# Tuning a nanobody against a Mucilaginibacter NTF2 family protein

The target is a nuclear transport factor 2 family protein from Mucilaginibacter sp. 21P, possibly just one domain of it. The site spans a helical face and the strands beside it.

Target sequence: MEYNTGTTSTKEVIKDFYNALASRNTKMIAGIFATNIDWLIPGDQALAPWLGYRSTPEEVKDFFDMLLDNIESKAFEIEHLITDGDFGVVTGKFVSTMLATGKDYSSPFSAHFRIEDGLIVYYRFLEDSYALVKALTPDQQ

Starting nanobody: QVQLVESGGGLVQPGRSLRLSCAASGYILSGQAVAWYRQAPGKQRELVASILSASLTDYADSVKGRFTISRDNGKNTVYLQMNSLKPEDTAVYYCNVILGTYWGQGTQVTVSS

Backbone model:
């Protein structure tokens, strides 16, 4: 496994994750995750089927494949990366166009990671879920 | 409309330096994650360097200590300073923004005697 090294710090694993996102290679992204993962992105799964719990790298890849098929990113800004031992938090903000409605979704975010043996074992992504519901709900103009 | 234009490539001898520029129009680069990639003939595109935030940079092992990524917000431009160039650095160099949403057309760097 390419990322299974004993020397990679929490900060380095998180940087690898975002660099993998920038490559758009969803297999590479999933390879940064452990075989058993505590993953949750909360929200309305009926409107946004990519949300919810996932447990394996295959499910993580499916998340990113589905996300990239449903949004067009307009902005993505990382503001802070903070670590404490094996735990890390990234804060920032983004704008995405929801392809299903053509509406923009703007949100701050926090992404939460725990790293074990150079792999992500815990992931939370927190965003403005009400704004996401509004962006996925068609309006009269 | 977002457009990215890479420039600064060329033919140089080993050991020399080049500075690549990635200039954006229709989009403000300040605060955004920007990455430089390169692709040699017959190879997959590979990460060279990234700025994820003002204080958060990363480099491929093959270029650490030789290449430096930087940002000039006043010119809406990101740079890649490439020192001690080697023939193995020969490639088309691309920048991207918004985690790979937009890519430039690339600039050729050729390092040969």
């Amino acid at each position: 496994m390419e990322y299974n090294t004993g020397t990679t710090s929490t900060k380095e694993v998180i940087k690898d994750f975002y660099n993998a996102l920038a490559s758009r290679n969803t297999k590479m992204i999933a390879g940064i995750f452990a075989t058993n993962i505590d993953w949750l992105i909360p929200g309305d799964q009926a409107l946004a089927p990519w949300l919810g719990y996932r447990s394996t790298p295959e499910e993580v890849k499916d998340f990113f494949d589905m996300l990239l098929d449903n949004i067009e990113s307009k902005a993505f800004e990382i503001e802070h990366l903070i670590t404490d031992g094996d735990f890390g938090v990234v804060t920032g903000k983004f704008v995405s166009t929801m392809l299903a409605t053509g509406k923009d979704y703007s949100s701050p975010f926090s992404a939460h990671f725990r790293i074990e043996d150079g792999l992500i074992v815990y992931y939370r992504f927190l965003e403005d879920s009400y704004a996401l519901v509004k962006a996925l709900t068609p309006d009269q103009q | 409309q977002v457009q990215l234009v890479e420039s600064g490539g060329g033919l140089v001898q080993p050991g020399r330096s080049l500075r690549l520029s990635c200039a954006a129009s229709g989009y403000i680069l300040s605060g955004q994650a920007v990455a430089w990639y390169r692709q040699a003939p017959g190879k997959q595109r590979e990460l060279v360097a990234s700025i994820l935030s003002a204080s958060l940079t990363d480099y491929a092992d093959s270029v650490k200590g030789r290449f430096t990524i930087s940002r000039d917000n006043g010119k809406n431009t990101v740079y890649l300073q490439m020192n001690s160039l080697k023939p193995e650095d020969t490639a088309v160099y691309y920048c991207n923004v918004i985690l790979g949403t937009y890519w430039g057309q690339g600039t050729q760097v050729t390092v040969s005697s």

Numbering runs sequentially along each chain, with no antibody scheme. All structures and outcomes here are model predictions, so experiments could disagree. Each mutant is built on the current lead and compared with it.

## CDR2 and CDR3 along the helix

The G31N and L52S mutant is predicted to bind far more weakly. Gly31 only grazed target Glu77, but Leu52 rested against target Lys15 and Tyr18, a greasy surface that serine is poorly suited to cover. That is a plausible cause, though the mutant has no reliable pose to inspect.

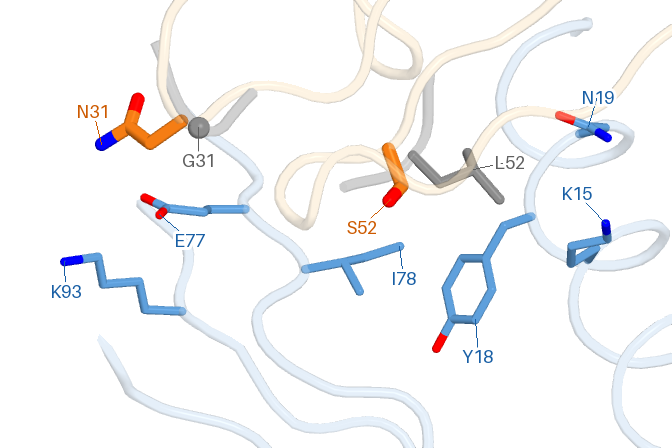
L52S and G31N overlaid on the earlier pose near target Lys15, Tyr18 and Glu77, with old side chains gray, new ones orange and target residues blue. In every panel, a dashed line is a polar contact in that particular model; some don't hold up in repeat predictions, and the text doesn't count them.

S50A with T101I is expected to reduce affinity. Ser50 hydrogen-bonded to target Asn19, which alanine hardly reaches. Ile101 trades threonine's hydrogen bond to target Arg24 for contact with Glu72. Either polar loss could contribute.

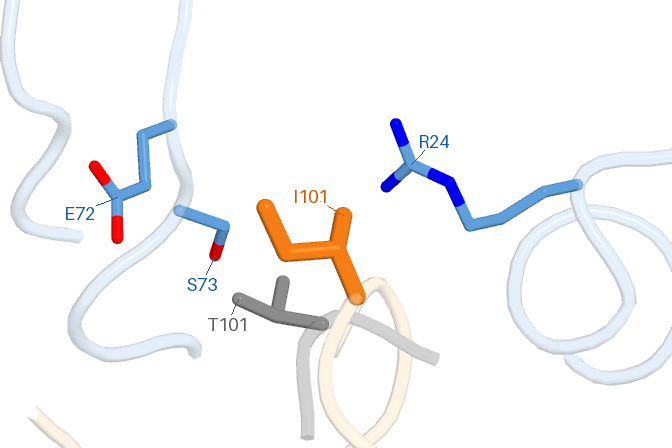
T101I beside target Arg24, Glu72 and Ser73.

Pairing L52T with T101D is predicted to diminish binding sharply, and the model cannot place the nanobody with confidence. Aspartate might seem a natural partner for target Arg24, but it arrives with another small, polar replacement for Leu52. The starting design remains the current lead.

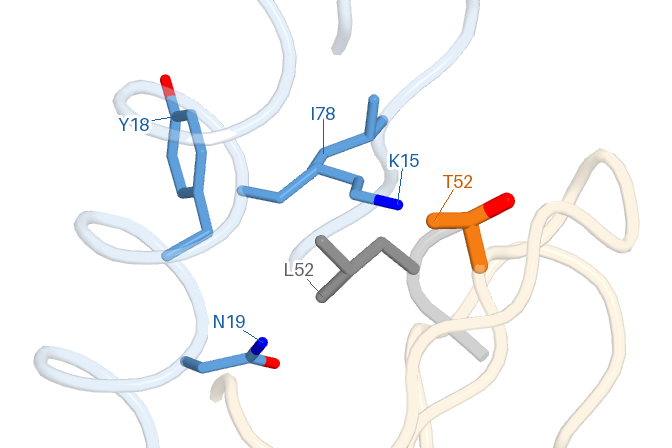
L52T overlaid on the earlier pose, near target Lys15, Tyr18 and Ile78.

## CDR1 at the strand edge, and its CDR2 neighbors

Q32D plus Y102H is predicted to boost binding. Asp32 keeps glutamine's contact with target Ala75 and its hydrogen bond to the Phe76 backbone, while position 102 stays peripheral. Nanobody Ala33 gains a backbone-to-backbone bond with target Phe76, and Ile98 reaches target Tyr18. Perhaps the loops seat better, though neither swap can be credited alone. Both carry forward.

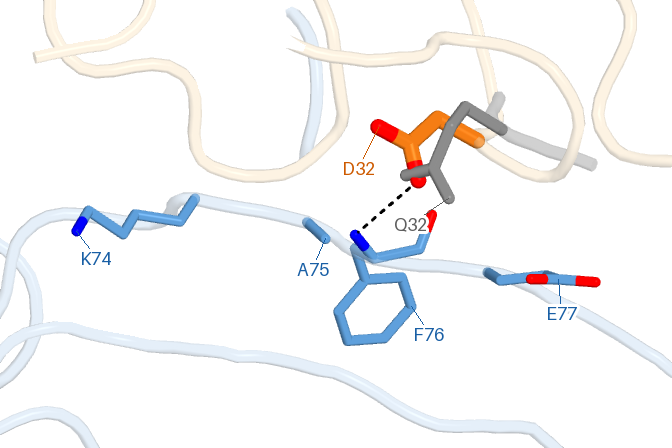
Q32D alongside target Lys74, Ala75, Phe76 and Glu77.

With A35V and T57P, the nanobody is more likely to bind, by the model. Valine fills in against target Ala22, which alanine only brushed. Proline loses the backbone hydrogen bond from Thr57 to target Lys15, so the added packing may outweigh that loss. This becomes the current lead.

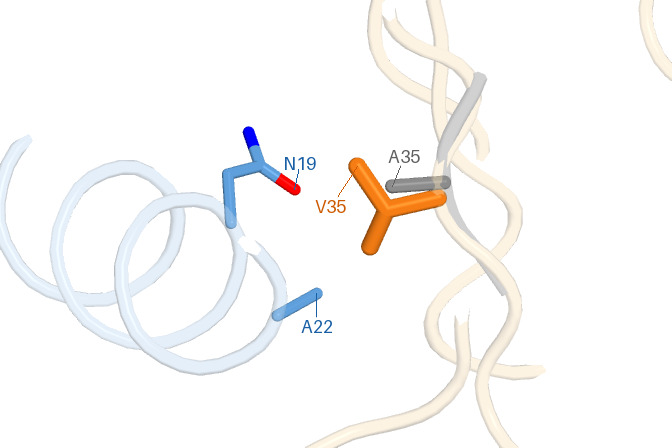
A35V next to target Asn19 and Ala22.

L29S together with the reversion P57T is expected to reduce affinity greatly. Ser29 hydrogen-bonds to target Glu77 and Thr57 recovers its bond to Lys15, yet nanobody Val2 and Tyr27 lose hold of target Lys74. Leu29 had no consistent target contact, so it may help by shaping CDR1.

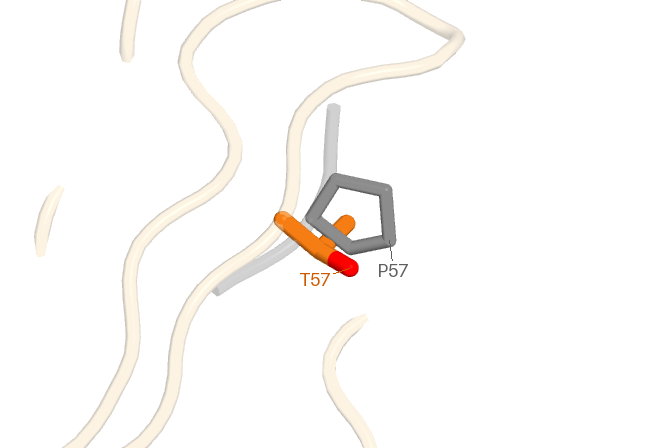
P57T, with no target residue near enough to be drawn.

Combining L29S with L52F is predicted to give much weaker binding. The pose shifts, Ser29 only skims target Glu77, and nanobody Tyr27 and Asp32 leave target Ala75. Phe52 keeps target Tyr18 but exchanges Lys15 and Ile78 for Asn19, suggesting that a ring fits this surface differently from leucine.

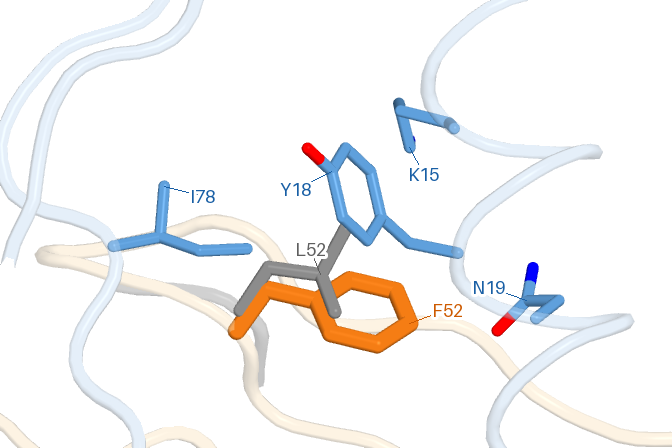
L52F among target Lys15, Tyr18, Asn19 and Ile78.

## The center of the site and its rim

The D58S and I98G mutant is far less likely to bind, by the model, and has no dependable pose. Asp58 made a salt bridge to target Lys15 and a hydrogen bond to Asn19, while Ile98 sat against target Tyr18, Leu21 and Phe76. Serine removes the charge, and glycine presumably leaves that hydrophobic patch unfilled.

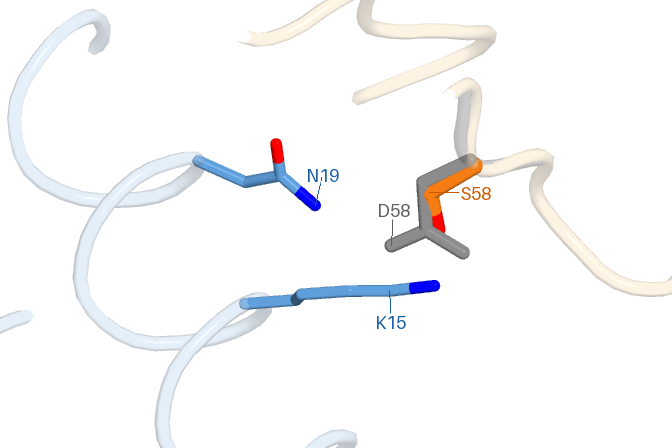
D58S overlaid on the earlier pose, by target Lys15 and Asn19.

S50L and P57Q together are predicted to diminish binding severely. Leu50 presses against target Asn19 but cannot hydrogen-bond as serine did, and Gln57, like proline, scarcely meets target Lys15. Nanobody Tyr27 also leaves the strand. Crowding a polar amide with leucine may be the problem.

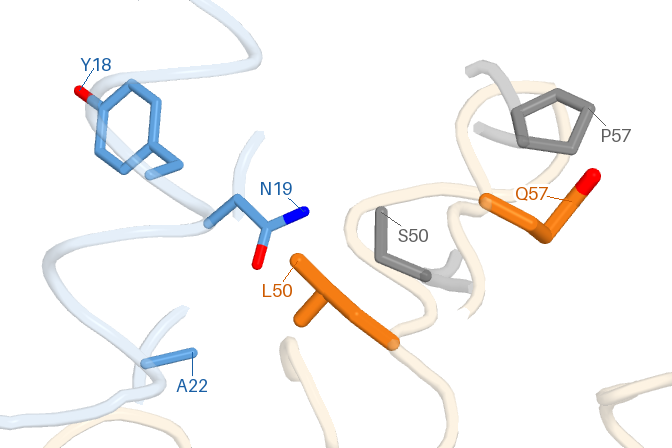
S50L and P57Q, with target Tyr18, Asn19 and Ala22.

L56F with V97I is expected to reduce affinity substantially. Phe56 extends leucine's contact with target Leu81 to Lys11 and Lys15, and Ile97 reaches target Lys74. However, nanobody Tyr37 loses its hydrogen bonds to the target backbone at Asn19 and Ser23. Extra bulk may disturb the fit along the helix.

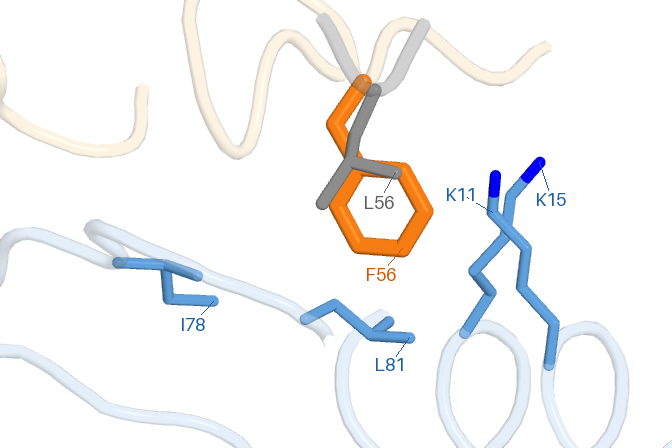
L56F near target Lys11, Lys15, Ile78 and Leu81.

A mutant carrying G31R and S53Y is predicted to bind more weakly. Two small residues with only glancing contacts give way to Arg31, lying against target Glu77, and Tyr53, covering target Ile78 and Leu81. Meanwhile nanobody Tyr27 and Tyr37 lose hydrogen bonds and Leu52 leaves target Ile78, so rim contacts apparently come at a price. The current lead stands.

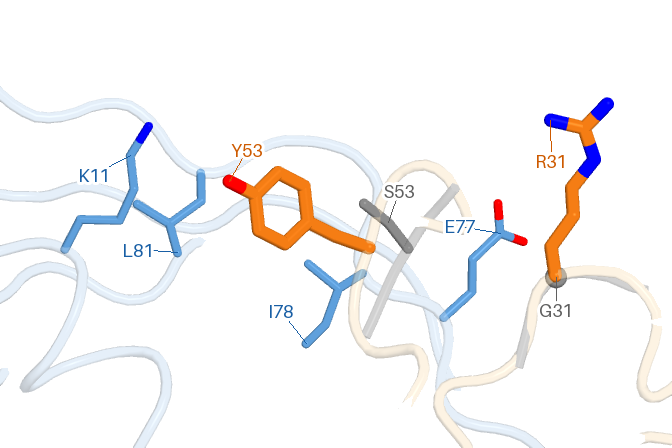
S53Y and G31R facing target Glu77, Ile78 and Leu81.

## CDR3 and the surrounding loops

Y27F plus T101S is predicted to leave binding about the same. Phe27 gives up tyrosine's packing against target Lys74 and Ala75 and its bond to the Lys74 backbone, while Ser101 loses threonine's backbone bond to target Arg24. These contacts may be dispensable, or offset by nanobody Leu99 settling against target Leu21. The pair is not kept.

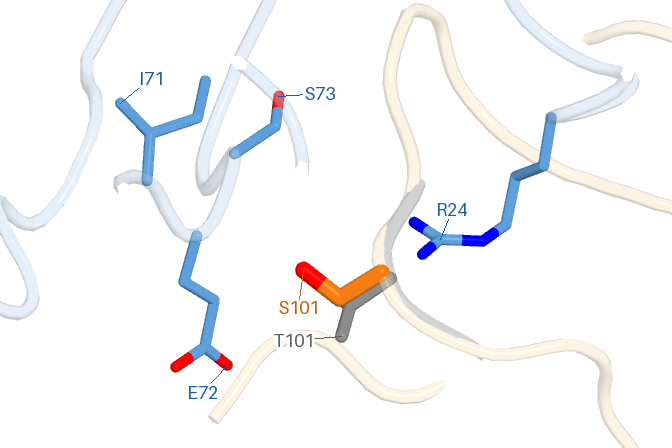
T101S near target Arg24, Ile71, Glu72 and Ser73.

P57T with T101S is expected to enhance affinity. Thr57 regains the backbone hydrogen bond to target Lys15 that proline lacked, Ser101 keeps its backbone bond to Arg24, and nanobody Leu29 now meets target Ala75. This becomes the current lead. Since P57T also accompanied L29S, that earlier drop more likely reflects losing Leu29.

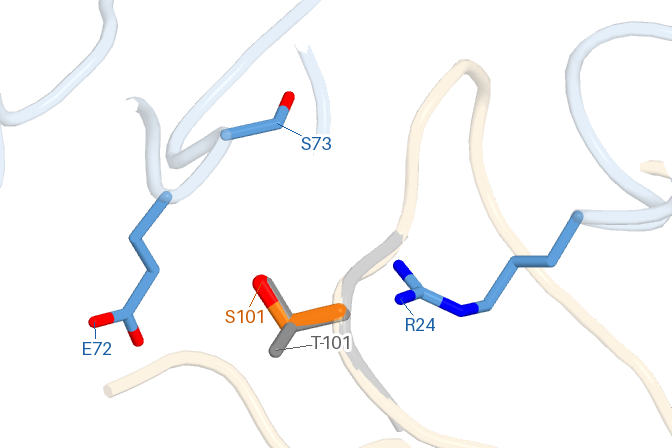
T101S with target Arg24, Glu72 and Ser73.

S50D and V97Y make the nanobody much less likely to bind, by the model. Asp50 still hydrogen-bonds to target Asn19, and Tyr97 reaches target Ser73 and Lys74, where valine only grazed Ala22. But nanobody Asp58 loses its own bond to Asn19, and Leu99 leaves target Leu67. The two aspartates may compete, or the tyrosine may displace CDR3.

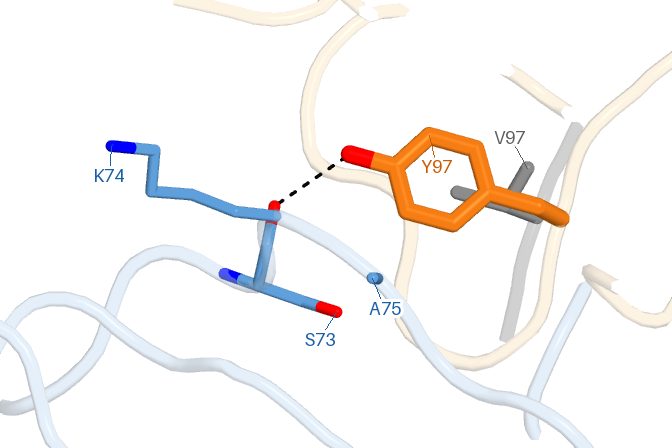
V97Y against target Ser73, Lys74 and Ala75.

L52V with I98T is predicted to diminish binding drastically, leaving no trustworthy pose. Valine shortens the side chain that spanned target Lys15, Tyr18 and Ile78, and threonine brings a hydroxyl to the patch of Tyr18, Leu21 and Phe76. Both plausibly leave nonpolar surface poorly covered.

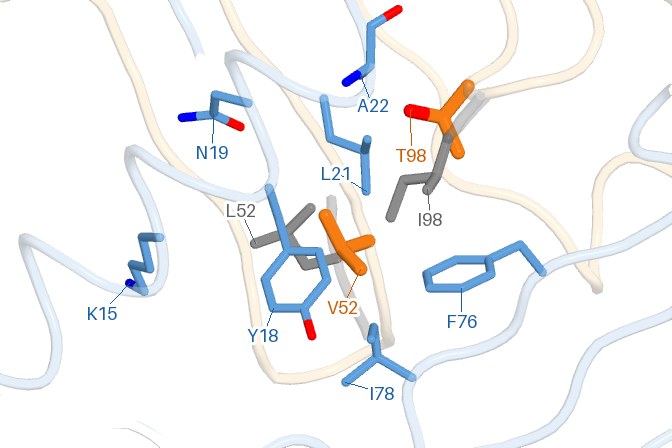
I98T and L52V around target Lys15, Tyr18, Leu21, Phe76 and Ile78.

For I98G and S101Q, the prediction is far weaker binding. Gln101 touches target Arg24 and Glu72 and hydrogen-bonds to the backbone of Ile71 and Ser73. Gly98, though, abandons the hydrophobic patch, and nanobody Val35 loses target Ala22. New polar bonds and Leu99 moving onto target Leu21 and Phe76 seem unable to compensate.

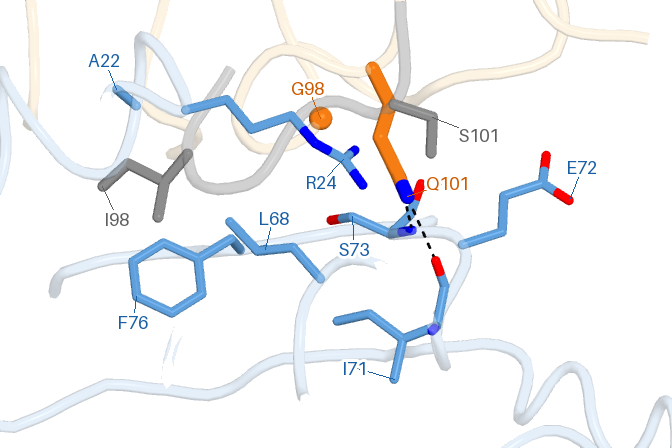
S101Q and I98G near target Arg24, Ile71, Glu72, Ser73 and Phe76.

I98Y with L99Y is expected to reduce affinity steeply, and the pose becomes uncertain. Ile98 filled the central patch, while Leu99 lay against target Leu67 and Leu68 and bonded backbone to backbone with Leu21. Adjacent tyrosines may be too bulky here.

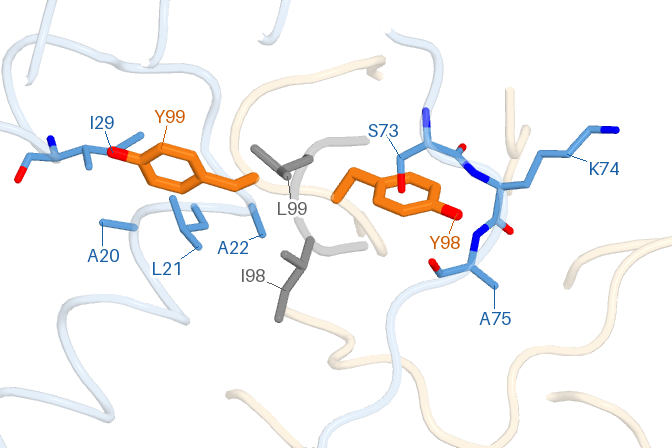
L99Y and I98Y overlaid on the earlier pose, near target Leu21, Ala22, Ser73 and Ala75.

## The whole interface

The best design overall carries Q32D, A35V, T101S and Y102H, with Thr57 restored. It is predicted to bind far more tightly than the start, through a confidently modelled interface.

Final nanobody: QVQLVESGGGLVQPGRSLRLSCAASGYILSGDAVVWYRQAPGKQRELVASILSASLTDYADSVKGRFTISRDNGKNTVYLQMNSLKPEDTAVYYCNVILGSHWGQGTQVTVSS

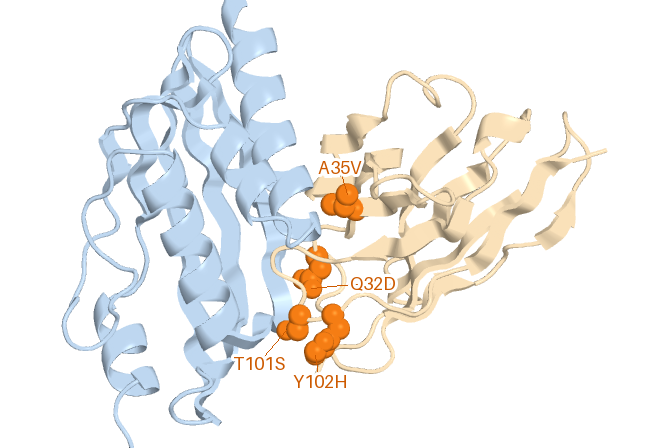
The final complex, with the target pale blue, the nanobody pale orange and side chains that differ from the start as orange spheres.

Swaps came in pairs, so preferences at single positions are inferences. The predictions favor medium-sized aliphatic side chains on the target's nonpolar surfaces: Ile98 against Tyr18, Leu21 and Phe76, Leu52 across Lys15, Tyr18 and Ile78, Leu99 against Leu67 and Leu68, and Val35 on Ala22. Leu29 also seems worth keeping.

Around that core, they favor a small hydroxyl at Ser50 for target Asn19, and a negative charge at Asp58 for target Lys15. Nanobody Asp32 and Ala33 bond to the target's Phe76 backbone, Tyr37 bonds to its helix backbone, and Thr57 and Ser101 use their own backbones to reach target Lys15 and Arg24.

The predictions argue against shrinking Leu52 or Ile98, making them polar or aromatic, or replacing Ser50. They also disfavor extra bulk at nanobody positions 31, 53, 56 and 97, where new contacts come with the loss of established hydrogen bonds.